Researcher: The nanobody covers a patch of strands and flanking loops on a bacterial AraC family ligand binding domain-containing protein.

Target: MLNEPRFPQGVEVERWKGFIKPHRVGLELKMIAEGLSPFCWSNGPGYRYSPHRHSRTQILYVLEGSITFTLPDSQAEVELRIGDRLLLPANVLHSAVVGSQGVTCLDAER

Starting nanobody: EVQLVESGGGTVQPGGSLRLSCEVSGTNFVINRMGWDRQAPGKQRELVATIFSDGRTDYADSVKGRFAISRDKDKNTVYLEMNNLKPEDTAVYYCDVSYSADEYSPAEESWGQGTQVTVSS

Modeller: That patch runs from the target's aromatic Phe39, Trp41 and Tyr49 to its polar Ser37, Ser55, Arg56 and Glu109. Numbering is sequential along each chain, with no antibody scheme, and both chains have an Arg56 and a Glu109. All structures and outcomes here are predictions, untested by experiment. Each mutant is compared with the template, the best design so far.

Researcher: What does D54A+E109L do? Binder Asp54 hydrogen-bonds to target Ser37, while binder Glu109 lies against target His54 and hydrogen-bonds to target Ser55.

Modeller: Predicted affinity falls, and no reliable pose emerges. Neither replacement side chain can hydrogen-bond, which may leave both target loops less well held.

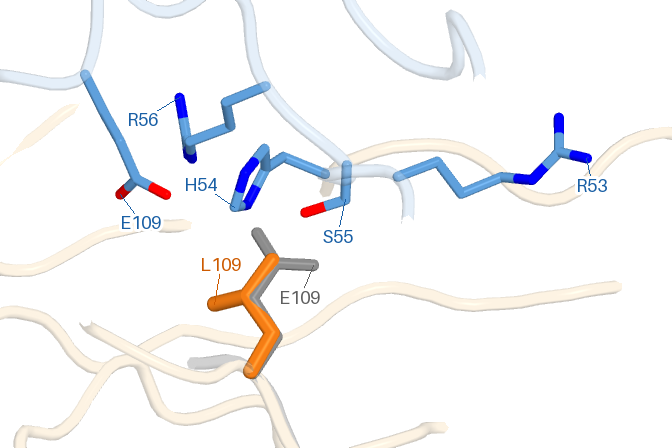
E109L laid onto the template's pose near target His54, Ser55 and Arg56, with the old side chain gray, the new orange and target residues blue. The close-ups each come from a single predicted structure, whose polar contacts are dashed; a bond that most other predictions lack is treated as absent in the text.

Researcher: And D54Y+P106L? Besides that Ser37 bond, it alters CDR3's Pro106, which rests on target Trp41 and Tyr49.

Modeller: It is predicted to be harmful, leaving the binder's placement uncertain. Either larger side chain might crowd its site.

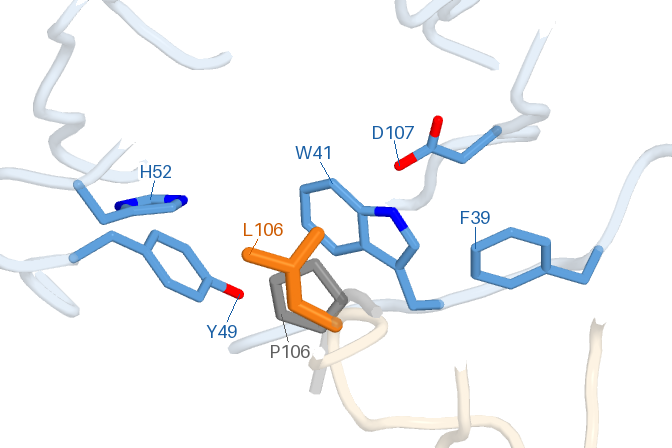
P106L beside target Phe39, Trp41 and Tyr49.

Researcher: In R56Q+S98R, binder Arg56 hydrogen-bonds to the target's Gly35 backbone, and binder Ser98 grazes target Glu109.

Modeller: The modelled interface deteriorates, without a dependable pose. Glutamine may not reach Gly35, and a new arginine could be unwelcome near the target's Arg56.

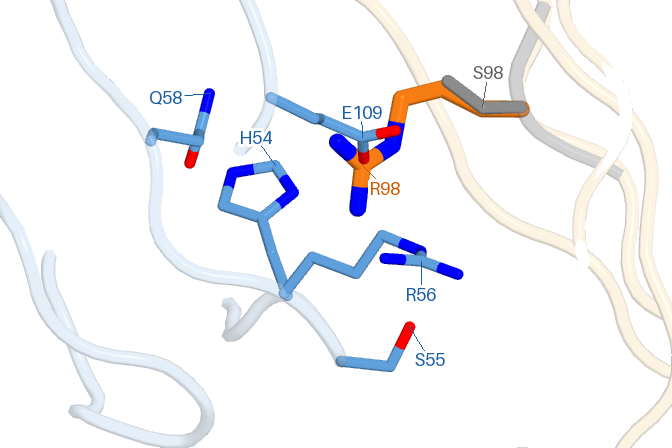
S98R laid onto the template's pose near target Ser55, Arg56 and Glu109.

Researcher: How about T50G+D54N+S98A? Binder Thr50 touches and hydrogen-bonds to target Arg56, Asp54 bonds to target Ser37, and Ser98 skims target Glu109.

Modeller: Predicted affinity rises sharply, making this the template. Gly50 hardly meets target Arg56, Asn54 rests against Ser37, and Ala98 remains marginal. Elsewhere in CDR2, Asp58 gains a salt bridge to target Arg56, Phe52 contacts target Glu109, and Ser53 hydrogen-bonds to Ser37. Removing threonine may let the loop settle closer, though no mutation is isolated.

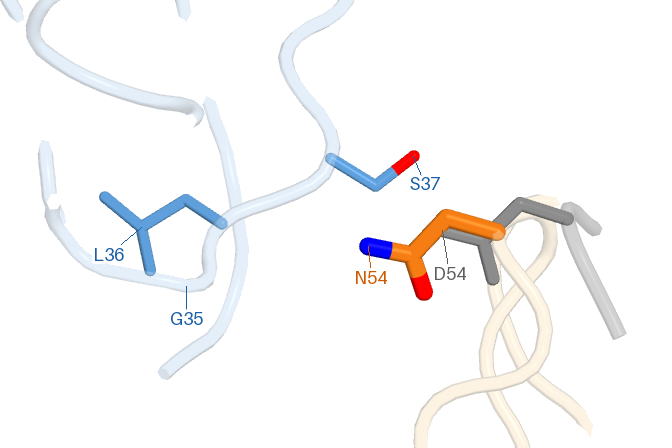
D54N beside target Gly35, Leu36 and Ser37.

Researcher: G50L+D58L replaces that glycine and the salt-bridging aspartate, both facing target Arg56.

Modeller: The modelled interface deteriorates badly, with no trustworthy pose. Leucines cannot pair with arginine's charge and probably crowd it.

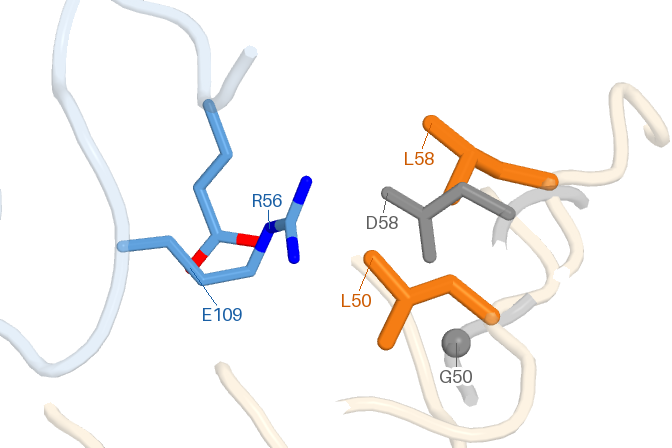
G50L+D58L beside target Arg56 and Glu109.

Researcher: What about Y104R+P106L? Binder Tyr104 hydrogen-bonds through its backbone to target Asn43 and Tyr49, and Pro106 sits on target Trp41 and Tyr49.

Modeller: Predicted affinity falls steeply, and the pose is unresolved. Both mutants carrying Leu106 lose ground, suggesting limited room there, but neither tests it alone.

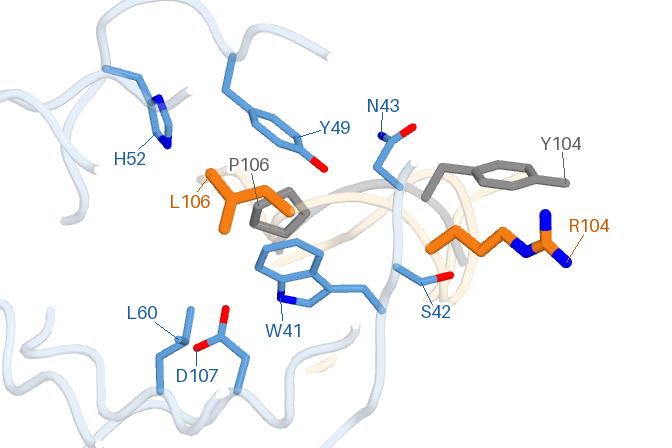
Y104R+P106L near target Trp41, Ser42, Asn43 and Tyr49.

Researcher: Consider R33K+S53R+D58N. CDR1's Arg33 lies against target Arg56 and salt-bridges target Glu109. Binder Ser53 bonds to target Ser37, and Asp58 pairs with target Arg56.

Modeller: That is predicted to be very harmful, and no convincing complex forms. Asparagine lacks Asp58's charge and lysine lacks arginine's broad, flat tip, so both salt bridges may suffer.

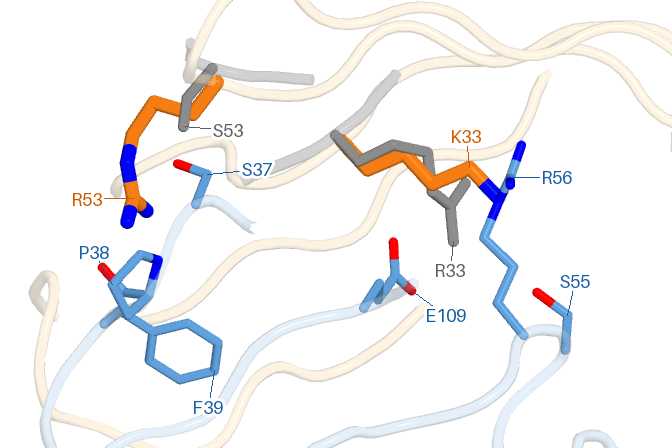
R33K+S53R laid onto the template's pose near target Ser37, Arg56 and Glu109.

Researcher: And S53T+A107R+E109Y? Binder Ser53, Ala107 and Glu109 respectively meet target Ser37, Phe39 and the His54–Ser55 loop.

Modeller: The modelled interface deteriorates greatly, with no clear placement. Arginine may overfill alanine's spot against Phe39, and tyrosine may not reproduce glutamate's hydrogen bonds to Ser55.

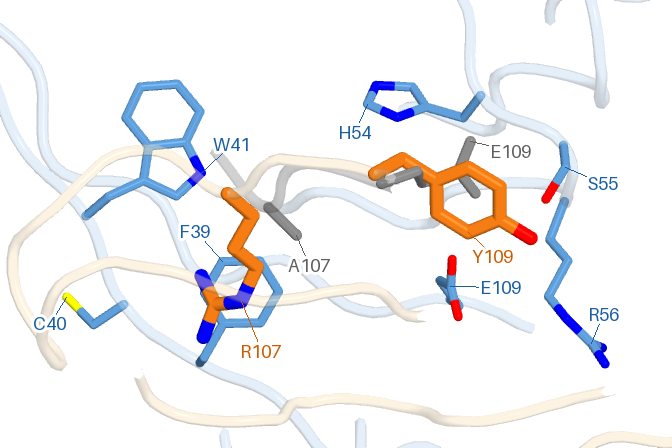
A107R+E109Y laid onto the template's pose near target Phe39, His54 and Ser55.

Researcher: In N32R+A101R, CDR1's Asn32 leans on target Phe39, while CDR3's Ala101 has no consistent contact.

Modeller: Predicted affinity rises substantially, and the template takes both mutations. Arg32 still touches Phe39, and Arg101 finds no lasting partner. The backbone hydrogen bond to target Ser42 passes from binder Glu103 to Tyr104, which releases target Asn43 and Tyr49. Arginine can lie favorably across an aromatic ring, but these contacts don't clearly explain the gain.

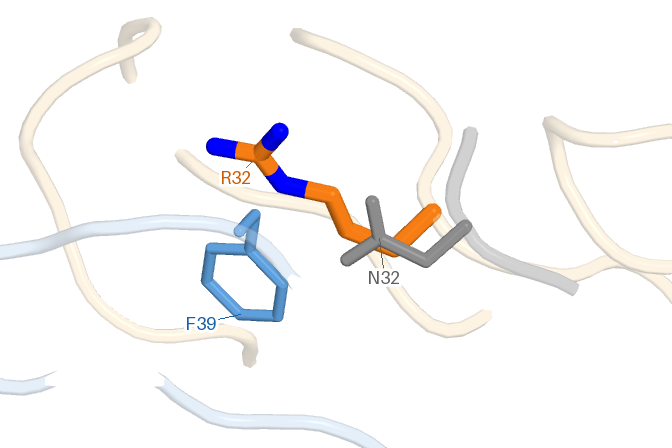
N32R beside target Phe39.

Researcher: What follows from R33Y+S53N+Y104K? Binder Arg33 salt-bridges target Glu109, Ser53 bonds to target Ser37, and Tyr104 pairs with the target's Ser42 backbone.

Modeller: Predicted affinity falls. Tyr33 touches target Arg56 but loses the salt bridge, and Asn53 only brushes Ser37. Lys104 keeps the backbone bond, which needs no particular side chain. Binder Asp96 gains a bond to target Ser55, but binder Leu47 and Arg56 lose contacts. The missing salt bridge and Ser37 bond plausibly outweigh that gain.

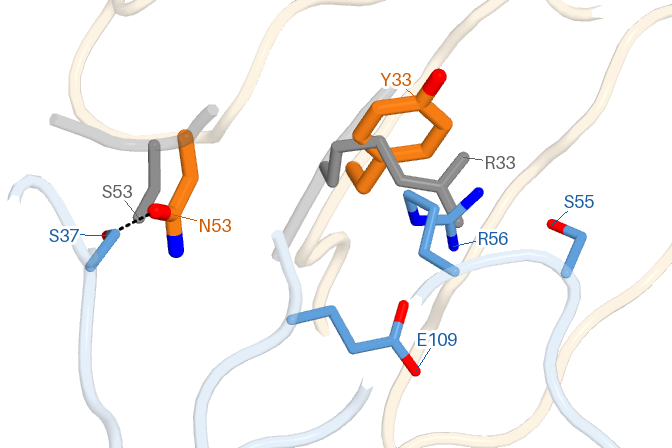
R33Y+S53N near target Ser37, Arg56 and Glu109.

Researcher: R33P+G50D changes the same salt-bridging arginine and the glycine that skims target Arg56.

Modeller: The modelled interface deteriorates severely, leaving no credible pose. Proline removes the charge and constrains the backbone. Aspartate could complement target Arg56, but might occupy space that glycine leaves open.

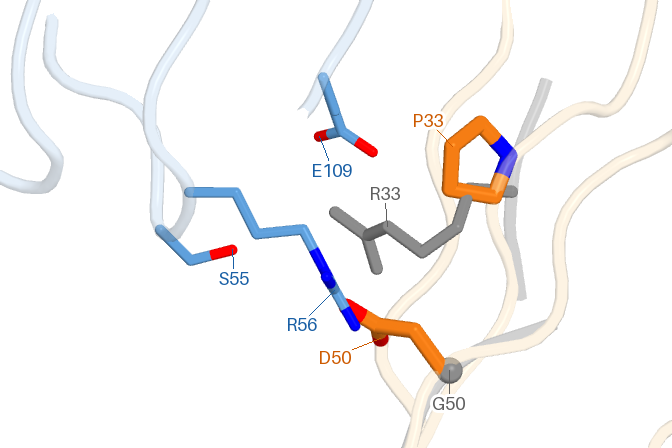
R33P+G50D laid onto the template's pose near target Arg56 and Glu109.

Researcher: How does S53W+P106A fare? Binder Ser53 hydrogen-bonds to target Ser37, and Pro106 contacts target Trp41 and Tyr49.

Modeller: It is predicted to be helpful and becomes the template. Trp53 lies against target Ser37 and Pro38 and hydrogen-bonds to Ser37's backbone, while binder Asn54 and Arg56 also gain bonds to Ser37. Ala106 retains only Trp41, and binder Glu109 releases target His54. The broad indole ring and extra bonds probably secure the Ser37 loop, though alanine's share is unknown.

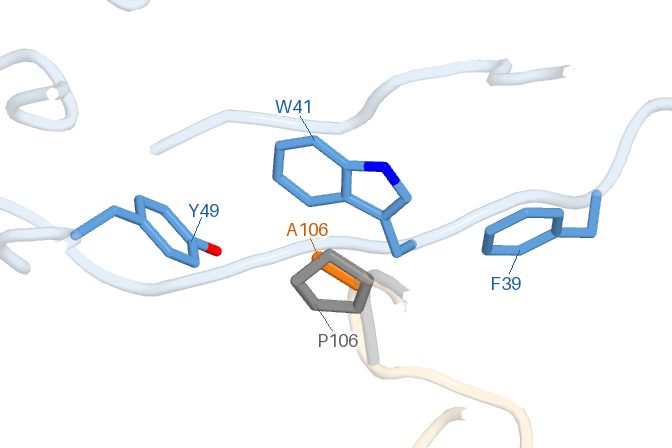
P106A beside target Phe39, Trp41 and Tyr49.

Researcher: Take D58E+S100Y. Binder Asp58 salt-bridges target Arg56, and Ser100 just reaches target Phe39.

Modeller: Predicted affinity falls heavily, with no settled pose. Glutamate keeps the charge, so its extra length or tyrosine's bulk may be responsible.

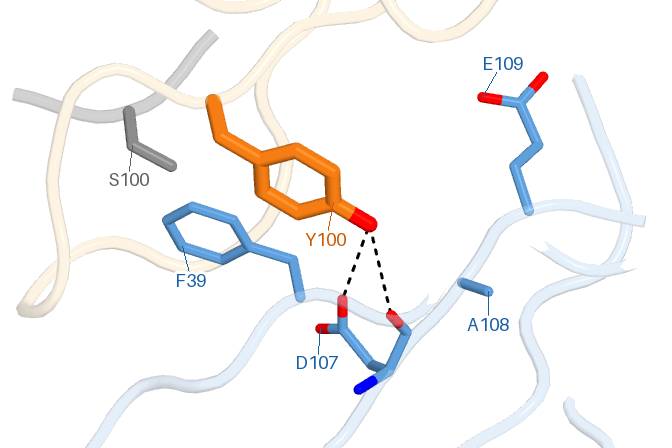
S100Y near target Phe39, Asp107 and Glu109.

Researcher: And S100Y+Y104L+S105A? Binder Ser100 grazes target Phe39, Tyr104 bonds to the target's Ser42 backbone, and Ser105 brushes target Phe39 and Trp41.

Modeller: The modelled interface deteriorates markedly, and the binder shifts. Tyr100 contacts Phe39 and Trp41 and hydrogen-bonds to target Asp107. Leu104's backbone bonds to target Asn43 instead, and Ala105 remains peripheral. Despite new partners, including target Asp107, binder Arg32 leaves Phe39, and Ala106 leaves Trp41. Tyrosine may make its contacts by displacing existing ones.

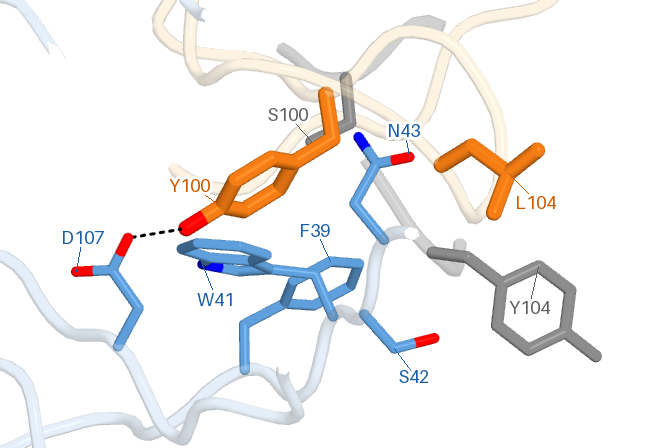
S100Y+Y104L near target Phe39, Trp41 and Asp107, with the old binder laid onto the new pose.

Researcher: What of R56N+S105V+E109N? Binder Arg56 now hydrogen-bonds to target Gly35, Ser37 and Glu109. Binder Ser105 skims target Phe39 and Trp41, and binder Glu109 bonds to target Ser55.

Modeller: This is predicted to be highly harmful, and the binder adopts another pose. Asn56 meets target Arg56 and Glu109, while Val105 only grazes target Arg24 and Cys40, and Asn109 target Asn43. The shorter asparagines probably cannot maintain the old hydrogen bonds.

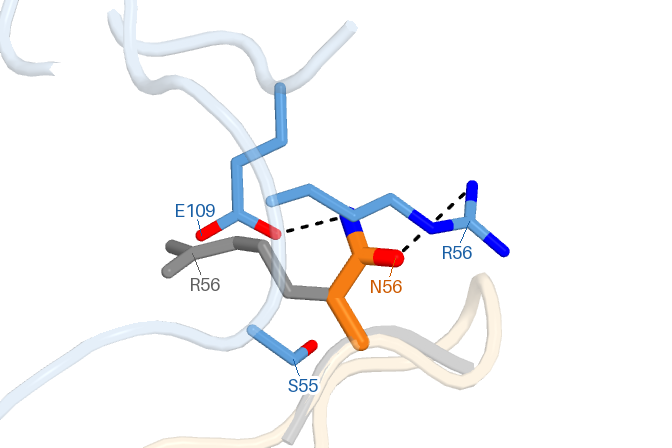
R56N near target Ser55, Arg56 and Glu109, with the old binder laid onto the new pose.

Researcher: In N54R+S100T+A106V, binder Asn54 bonds to target Ser37, Ser100 brushes target Phe39, and Ala106 rests on target Trp41.

Modeller: Predicted affinity falls a long way, and the pose is indeterminate. Every replacement is larger, so crowding is plausible, though its location is unclear.

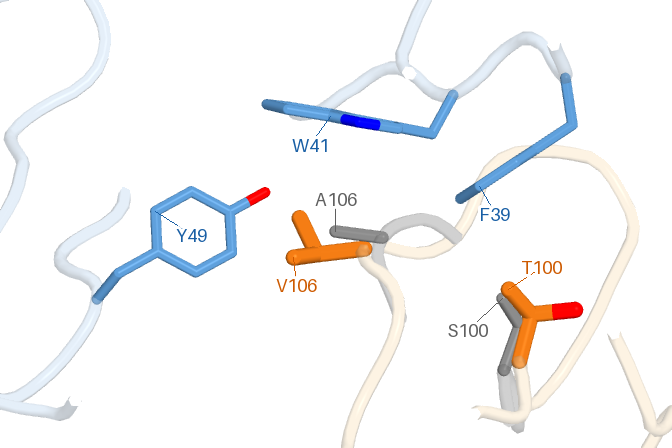
S100T+A106V laid onto the template's pose near target Phe39, Trp41 and Tyr49.

Researcher: And R32Q+W53S+D58A? Binder Arg32 touches target Phe39, Trp53 covers target Ser37 and Pro38, and Asp58 pairs with target Arg56.

Modeller: The modelled interface deteriorates drastically, with no firm placement. Earlier templates tolerate Ser53, so losing the salt bridge or Arg32 probably contributes too.

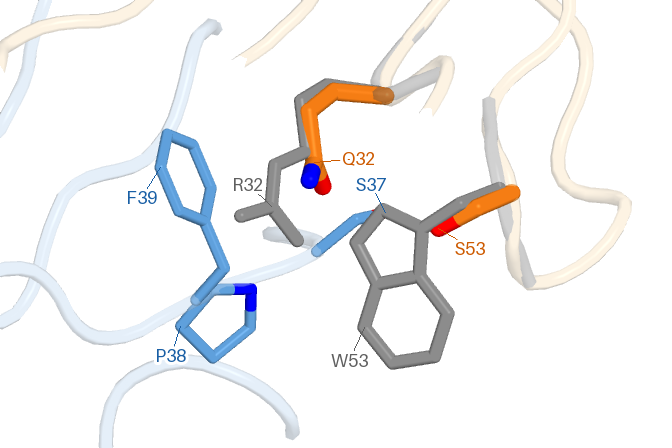
R32Q+W53S laid onto the template's pose near target Ser37, Pro38 and Phe39.

Researcher: What does R32Y+E103V do? Binder Arg32 lies on target Phe39, and Glu103 hardly touches target Cys40.

Modeller: Predicted affinity falls sharply, without a reliable pose. Tyrosine might fit Phe39 less well than a flexible side chain, but the contacts offer no clear explanation.

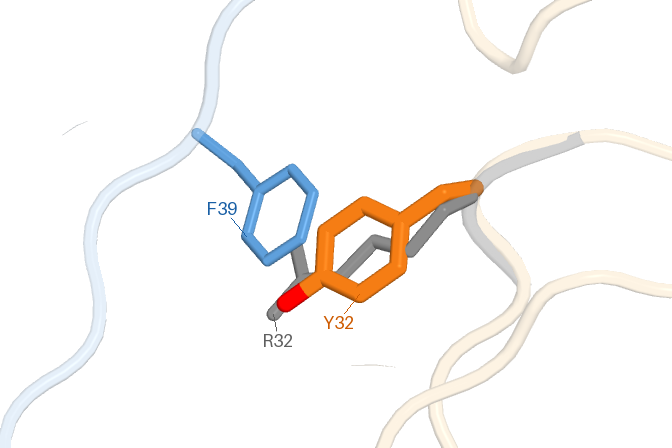
R32Y laid onto the template's pose beside target Phe39.

Researcher: Which design is best overall?

Modeller: The template carrying N32R+T50G+S53W+D54N+S98A+A101R+P106A. Its interface is confidently modelled, and its predicted affinity is far above the starting nanobody's.

Final nanobody: EVQLVESGGGTVQPGGSLRLSCEVSGTNFVIRRMGWDRQAPGKQRELVAGIFWNGRTDYADSVKGRFAISRDKDKNTVYLEMNNLKPEDTAVYYCDVAYSRDEYSAAEESWGQGTQVTVSS

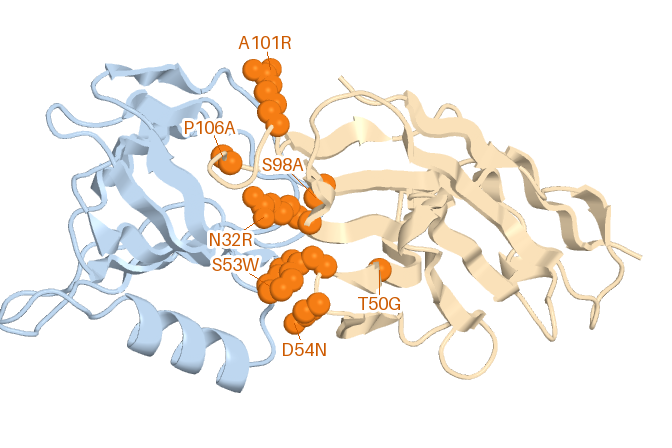
The final complex, with the target pale blue, the binder pale orange and side chains differing from the start as orange spheres.

Researcher: What does this target want from a binder?

Modeller: The predictions favor complementary charges, with binder Asp58 facing target Arg56 and binder Arg33 facing target Glu109. Binder Leu47 and Phe52 pack around that arginine, with glycine leaving room at binder position 50. The target's Gly35–Pro38 loop suits a broad ring and hydrogen-bonding partners, supplied by Trp53, Asn54 and Arg56, while target Ser55 suits the binder's Glu109.

On the aromatic strands, they favor binder Arg32 against Phe39, compact Ala106 against Trp41, and a backbone bond from binder position 104 to Ser42. They disfavor breaking the salt bridges, shortening binder Arg56, replacing binder Glu109, or adding bulk at binder positions 50, 100, 106 and 107. Because the mutations always come in groups, each of these preferences remains an inference.